Student: A glutamate on one of the target's helices is surrounded by binder side chains, both charged and aromatic. The target is a dinitrogenase iron-molybdenum cofactor biosynthesis domain-containing protein from Ignavibacterium.

The target sequence: MSTTLSVAFATNDGINTSAHFGRAKYFEVFKVENGEIKSRERREKPDFHSEANHNHQNQEGHQTRHEIIFSLTEDCDYIVAAGMGYGIYDFLSSKGKHPIVTSVKSIDEALSLLIENKLENHTEKLH

The starting minibinder: HRRSRRERERQFEAAFRALREEARKARSPRAFRRLMRVARAQKREAPSEDQREFLEQLILLIEIMLRRYRRRQRRAAAARAAQ

This is the structural model for those sequences.
């Protein structure tokens, strides 16, 4: 039986997980079948500098940024970062995605752990 | 004059939501390009930096959707050619 897994890692260099999901410049996307990497793709992501938004909480702006993230990761089961805000975490969860906040810095190591169903989710690190 | 400002803000928000919804329904490159043109025109006329920024993000969303649509179309064409 075939097992498939797709995951997007938030990253600035394609090597390490980003501690700042909103600031990350890329998603590194893996498609895995039966434990084997079938593809690896880098997708550009806008830098969502939330601290630079000096206006009030605008629902339309937040929703648009969330939809950009969803559109870039719609074909992924998991979305992984080393740091993530409550808002985007809750949004991705509500869309049936599996956001993970990891303490693992290396993308390759995190991917291996995820394939083995051993990658821990540290929700206490949400900010 | 307070009423007038609130009306303009409501009009902006309604137009913004409508464009985003139309982009979700778009099923051709022509539709996506039309929506980007409308959004760019609204951005040029937007009186505040916040409104311009929101429209800039909306244009980006539409561009991402168009790129995904074209990728799907190329894959479908390649699959047909392989048969």
């Amino acid at each position: 039986m075939s097992t498939t897994l797709s995951v997007a890692f938030a990253t600035n260099d394609g090597i390490n997980t980003s501690a700042h999901f909103g600031r990350a410049k890329y998603f590194e996307v893996f498609k895995v079948e039966n434990g084997e990497i079938k593809s690896r793709e880098r997708r550009e992501k806008p830098d969502f500098h939330s601290e630079a938004n000096h206006n009030h909480q605008n629902q339309e702006g937040h929703q648009t940024r969330h939809e950009i993230i969803f559109s870039l990761t719609e074909d992924c089961d998991y979305i992984v970062a080393a740091g993530m805000g409550y808002g985007i975490y809750d949004f991705l969860s509500s869309k049936g995605k599996h956001p993970i906040v990891t303490s693992v810095k290396s993308i390759d190591e995190a991917l291996s752990l995820l394939i083995e169903n051993k990658l821990e989710n540290h929700t206490e690190k949400l900010h | 004059h307070r009423r007038s400002r609130r009306e303009r803000e409501r009009q902006f928000e309604a137009a913004f939501r409508a464009l985003r919804e139309e982009a979700r329904k778009a099923r051709s490159p022509r539709a996506f390009r039309r929506l980007m043109r409308v959004a760019r025109a609204q951005k040029r006329e937007a009186p505040s930096e916040d409104q311009r920024e929101f429209l800039e993000q909306l244009i980006l969303l539409i561009e991402i959707m168009l790129r995904r649509y074209r990728r799907r179309q190329r894959r479908a064409a390649a699959a047909r050619a392989a048969q």

How does the binder sit?

Tutor: That glutamate is the target's E60, met by F16, R17 and R20 of the binder's first helix. The binder's third helix lies along the target from N58 to E74. All structures and binding effects here are computed, and none is measured. Each mutant is compared with the parent sequence, meaning the best design so far.

Student: Is A81R a help, a hindrance, or neither?

Tutor: Neither, by prediction. Near the end of the binder's third helix, neither alanine nor arginine keeps hold of the target. The parent sequence stays.

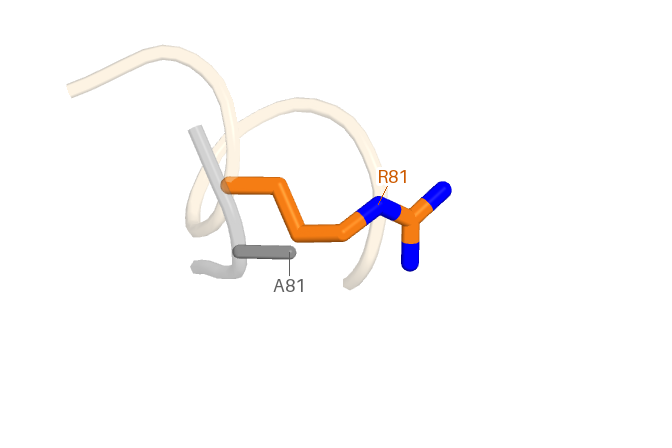
A81R, with the old side chain gray and the new one orange; target residues, blue in other close-ups, are too distant to be drawn. Only one of the repeated predictions is pictured each time, with dashes for its possible hydrogen bonds; a bond that most other predictions lack is treated as absent in the text.

Student: Rank the mutant with F16S, Q57V, L61Y and I64F against the parent sequence.

Tutor: The parent is predicted to bind more strongly. Its F16 rests on the target's E60, while on its third helix Q57 meets the target's R65, L61 meets E67 and I68, and I64 meets S71 and L72. Aromatic rings may crowd that surface, but the mutant has no reliable placement, and no substitution can be singled out.

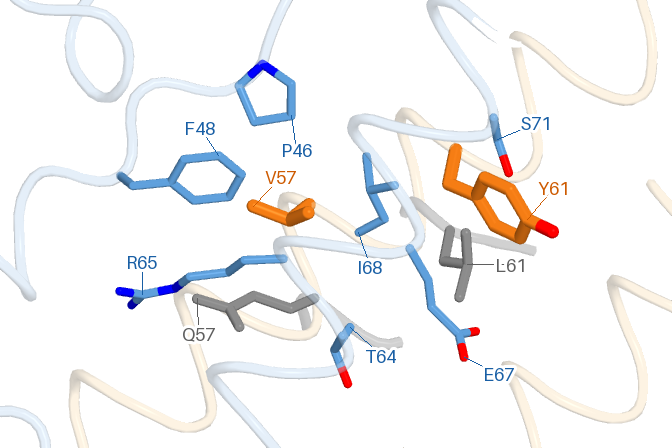
Q57V and L61Y with target residues including R65, E67 and I68.

Student: What happens with R24T, L58T, L60Y and M65Y?

Tutor: Predicted binding gets weaker. Threonine cannot keep the salt bridge from the binder's R24 to the target's E67. The other substitutions alter the third helix where it touches the target's P46 and grazes T64 and S71. The mutant's position is uncertain, so the cause is too.

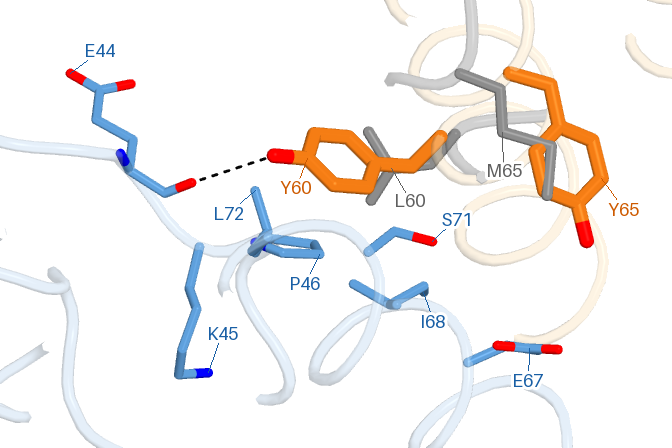
L60Y and M65Y with target residues including P46, I68 and S71.

Student: Your verdict on R17I, F54L, L58A and L61A?

Tutor: A large hindrance, as modelled. The binder gives up the charge that pairs with the target's E60, the ring against N58 and G61, and much of the side chain covering E67 and I68. Losing charge and packing together could explain it, though no dependable pose emerges.

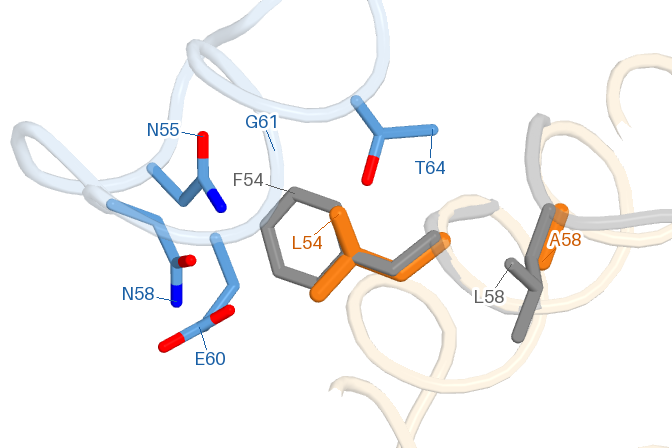
F54L and L58A, laid onto the parent's pose, with the target's N58, G61 and T64.

Student: Which binds more strongly, the parent sequence or a mutant with R24K, L61F, M65D and R71K?

Tutor: The parent, by a wide predicted margin. The lysines preserve charge, but the binder's L61 becomes bulkier beside the target's I68, and an acid replaces the methionine that grazes the target's S71. Either might be awkward, but this mutant cannot be placed with confidence.

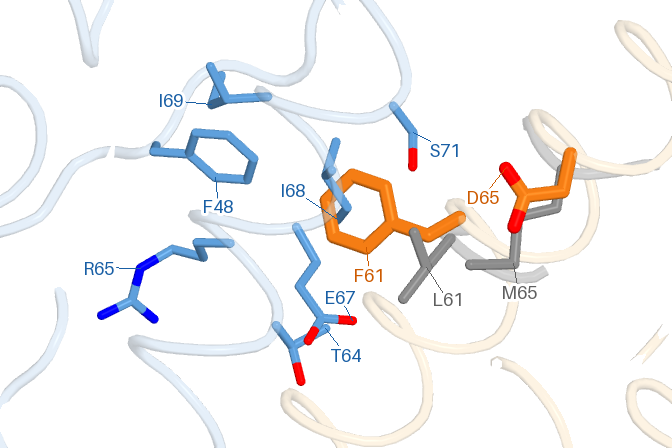
L61F and M65D, laid onto the parent's pose, with the target's E67, I68 and S71.

Student: And if we go with E13D, E49P, F54D and R67A?

Tutor: Predicted binding improves greatly, and this becomes the parent sequence. Early in the third helix, the binder's F54 lay against the target's N58 and G61; D54 instead meets the target's Q57, as do the binder's D50 and, faintly, D13. The binder's I64 also gains contact with the target's I68. Binder positions 49 and 67 make no lasting contact before or after. Aspartate may suit this polar loop, and proline may help start the helix, but the credit belongs to the group.

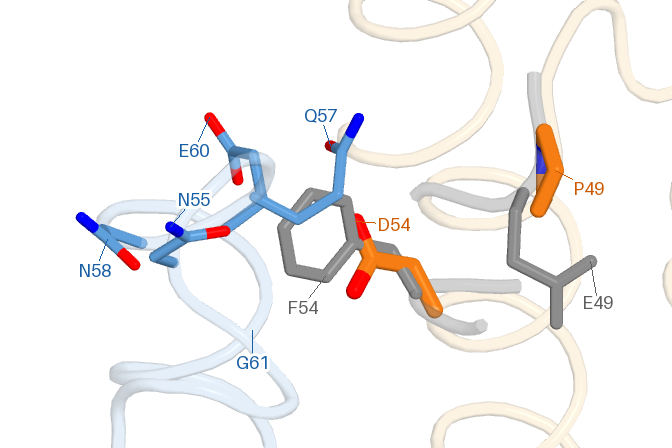
F54D and E49P with target residues including Q57, N58 and G61.

Student: Does L60Q help, hinder, or do neither?

Tutor: It is predicted to help, and is carried forward. From the binder's third helix, both leucine and glutamine rest against P46 in a target loop, so the contacts don't explain the gain. Perhaps the spot is exposed enough to favor a polar tip.

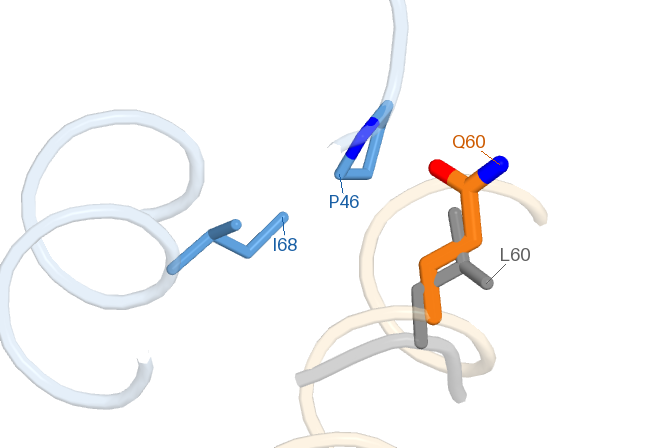
L60Q with the target's P46 and I68.

Student: How does L61I rank against the parent sequence?

Tutor: The parent is computed to bind far more strongly. Its leucine spans T64, E67 and I68 on the target helix, whereas isoleucine keeps only I68. The binder shifts, and its R17 and R20 lose interactions with the target's E60. Isoleucine is just as greasy but branches nearer the backbone, so shape seems to matter.

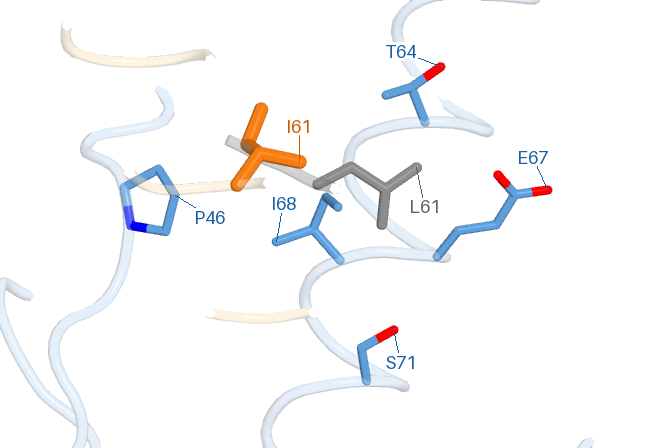
L61I with target residues including T64, E67 and I68.

Student: What happens with R20Y, Q57S, L58Y and I64N?

Tutor: Predicted binding gets much weaker, with no trustworthy pose. The binder's R20 had paired with the target's E60 and hydrogen-bonded to its backbone, Q63 and T64. The binder's I64 had covered the target's P46, I68, S71 and L72. Losing either could be costly, but the neighbors of the target's R65 and T64 change too.

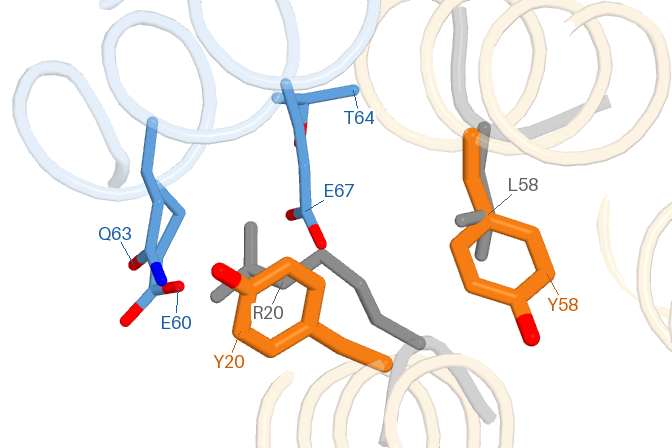
R20Y and L58Y, laid onto the parent's pose, with the target's E60, Q63 and T64.

Student: What is your verdict on Q57L?

Tutor: A predicted help, and it joins the parent sequence. Glutamine on the binder's third helix leaned only on the target's R65. Leucine keeps that and reaches F48, T64 and I68. An aromatic ring, an isoleucine and the carbon stem of an arginine plausibly make a good seat for a nonpolar side chain.

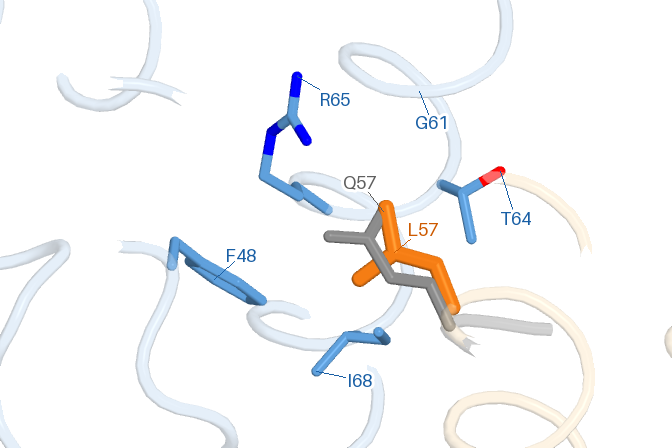
Q57L with the target's F48, T64, R65 and I68.

Student: Rank R24Y, D54N, L61T and R68Q together against the parent sequence.

Tutor: The parent is far stronger in the prediction. The mutant shifts and loses the salt bridges from its positions 24 and 68 to the target's E67 and E74. Its Y24 moves to the target's F70, S71 and E74, its Q68 meets R43, and its N54 keeps the parent's hydrogen bond to N58. The binder's T61 holds only the target's I68, echoing isoleucine, although the substitutions cannot be separated here.

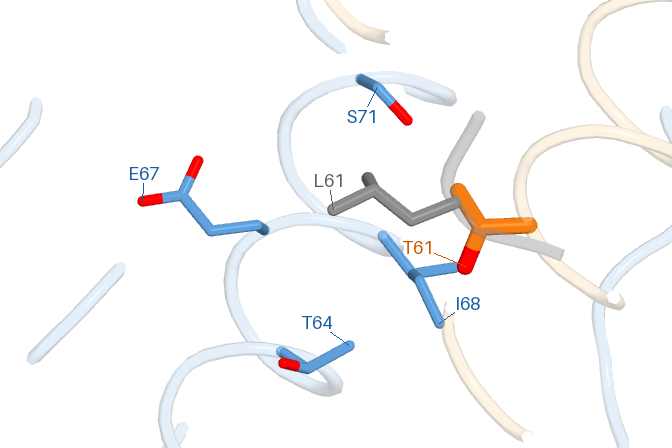
L61T with the target's T64, E67, I68 and S71.

Student: What does L61N alone do to binding?

Tutor: It weakens greatly in the model. The binder adopts a different pose, with asparagine against the target's E36 and I37, away from T64, E67 and I68. A polar amide probably cannot replace leucine's nonpolar packing there.

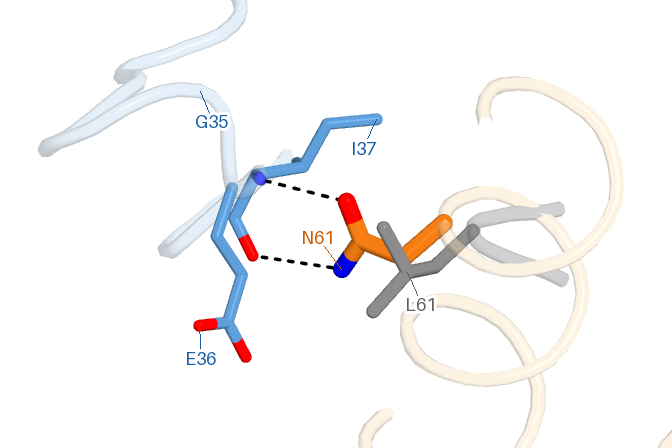
L61N, with the parent laid onto the new pose, beside the target's G35, E36 and I37.

Student: Is R72S a help or a hindrance?

Tutor: Neither, as computed, so the parent sequence stays. Late in the third helix, arginine forms a salt bridge with the target's E74, and serine makes no lasting contact. That pair may be worth little because it is exposed, or because the binder's R68 also serves E74.

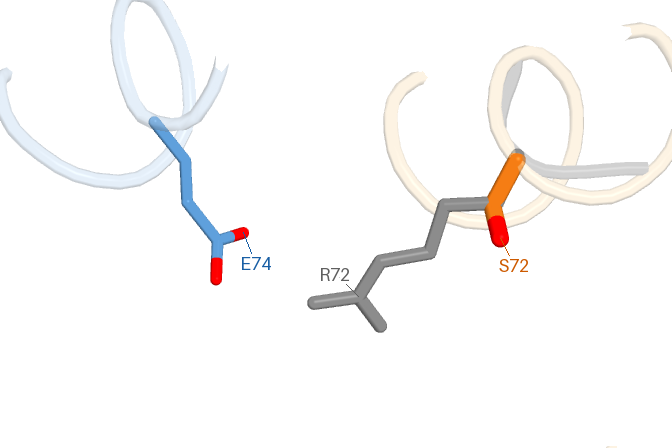
R72S with the target's E74.

Student: Which is stronger, E53N or the parent sequence?

Tutor: Their predicted binding looks equivalent, and the parent stays. Early in the third helix, the glutamate hydrogen-bonds to the target's S50, while asparagine touches the target's A52 and bonds to its backbone. One polar contact seems to stand in for another.

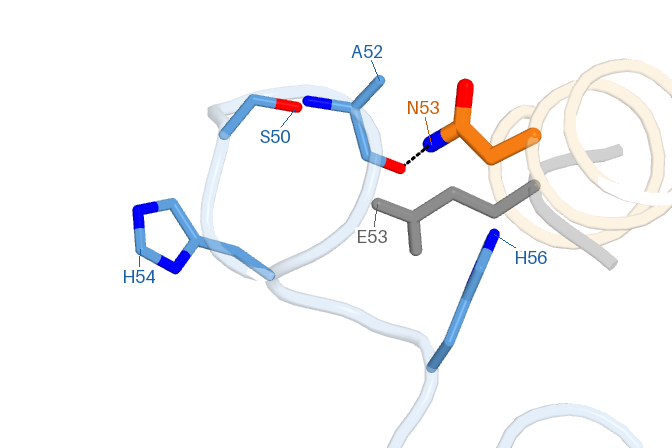
E53N with the target's S50, A52, H54 and H56.

Student: What happens with R24Y by itself?

Tutor: Predicted binding gets weaker. Tyrosine on the first helix still reaches the target's E67, lying against it and hydrogen-bonding, but the salt bridge is gone. That suggests this glutamate prefers a positive partner.

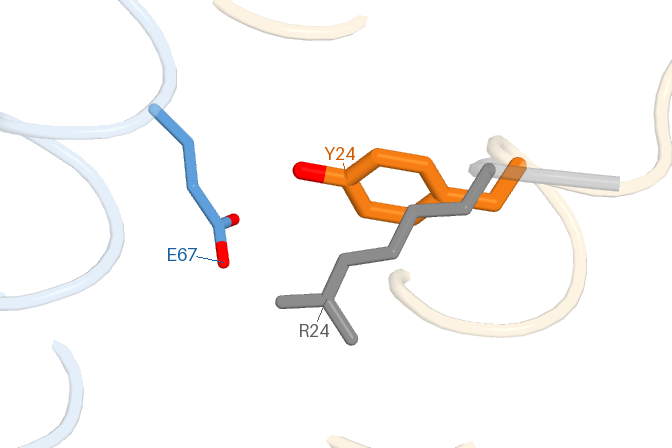
R24Y with the target's E67.

Student: Your verdict on R20H, E53Y, L58M and R71Y?

Tutor: A large predicted hindrance. The binder's H20 rests on the target's E67, giving up arginine's bonds to E60, Q63 and T64. Its Y53 loses the bond to the target's S50, and M58 still only brushes T64. Its Y71 removes a like-charge approach to the target's R43, but also a bond to the backbone of S71, and the binder's R68 trades the target's E74 for D75. I suspect the loss of R20, though it is not isolated.

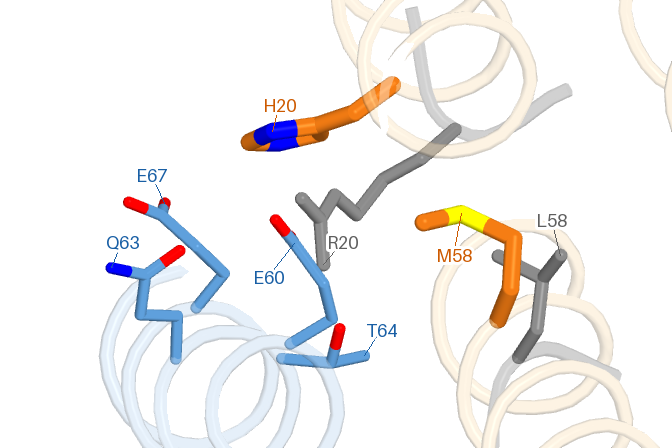
R20H and L58M with the target's E60, Q63, T64 and E67.

Student: Rank R68N against the parent sequence.

Tutor: They look equivalent in the prediction, so the parent stays. On the third helix, arginine touches the target's S71 and pairs with E74. Asparagine hydrogen-bonds to E74 and the backbone of S71, which may compensate, although the binder's I64 and R71 lose some contacts.

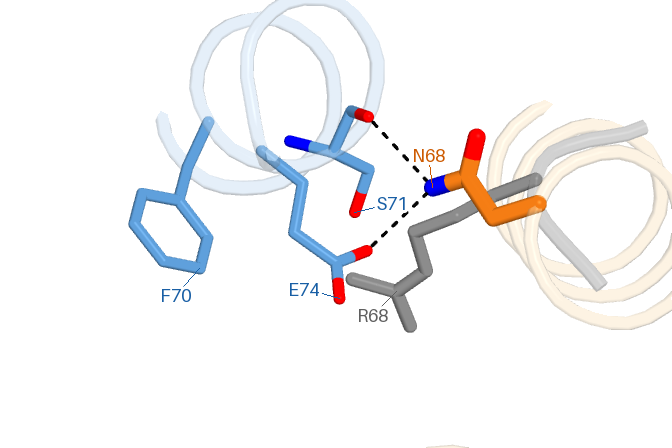
R68N with the target's F70, S71 and E74.

Student: Which design comes out best overall?

Tutor: The one carrying E13D, E49P, F54D, R67A, L60Q and Q57L. It is predicted to bind far better than the start, with a confidently modelled interface.

Its sequence: HRRSRRERERQFDAAFRALREEARKARSPRAFRRLMRVARAQKREAPSPDQREDLELLIQLIEIMLARYRRRQRRAAAARAAQ

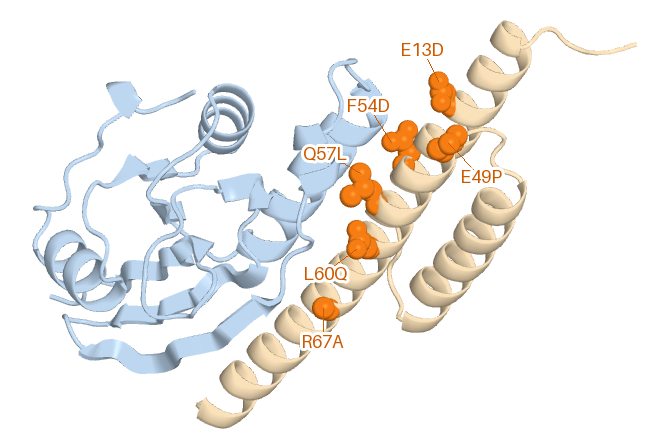
The final complex, with the target pale blue, the binder pale orange and the side chains changed from the start as orange spheres.

Student: So what does this target want from a binder?

Tutor: The predictions favor a nonpolar core around the target's I68, made by the binder's L57, L61 and I64, with L57 reaching the target's F48. Position 61 wants leucine: isoleucine and asparagine each fare far worse alone, and every grouped mutant changing it loses too.

They also favor arginines on the binder's first helix facing the target's acids, R17 and R20 at E60 and R24 at E67, though only position 24 is changed in isolation. At the rim they favor polar side chains: the binder's Q60 by the target's P46 and, on grouped evidence, D54 by N58. Binder positions 53, 68, 72 and 81 each tolerate the single substitution tried. What to avoid, by these predictions, is reshaping the leucine at 61, making it polar, or trading the first helix's positive charges for neutral side chains.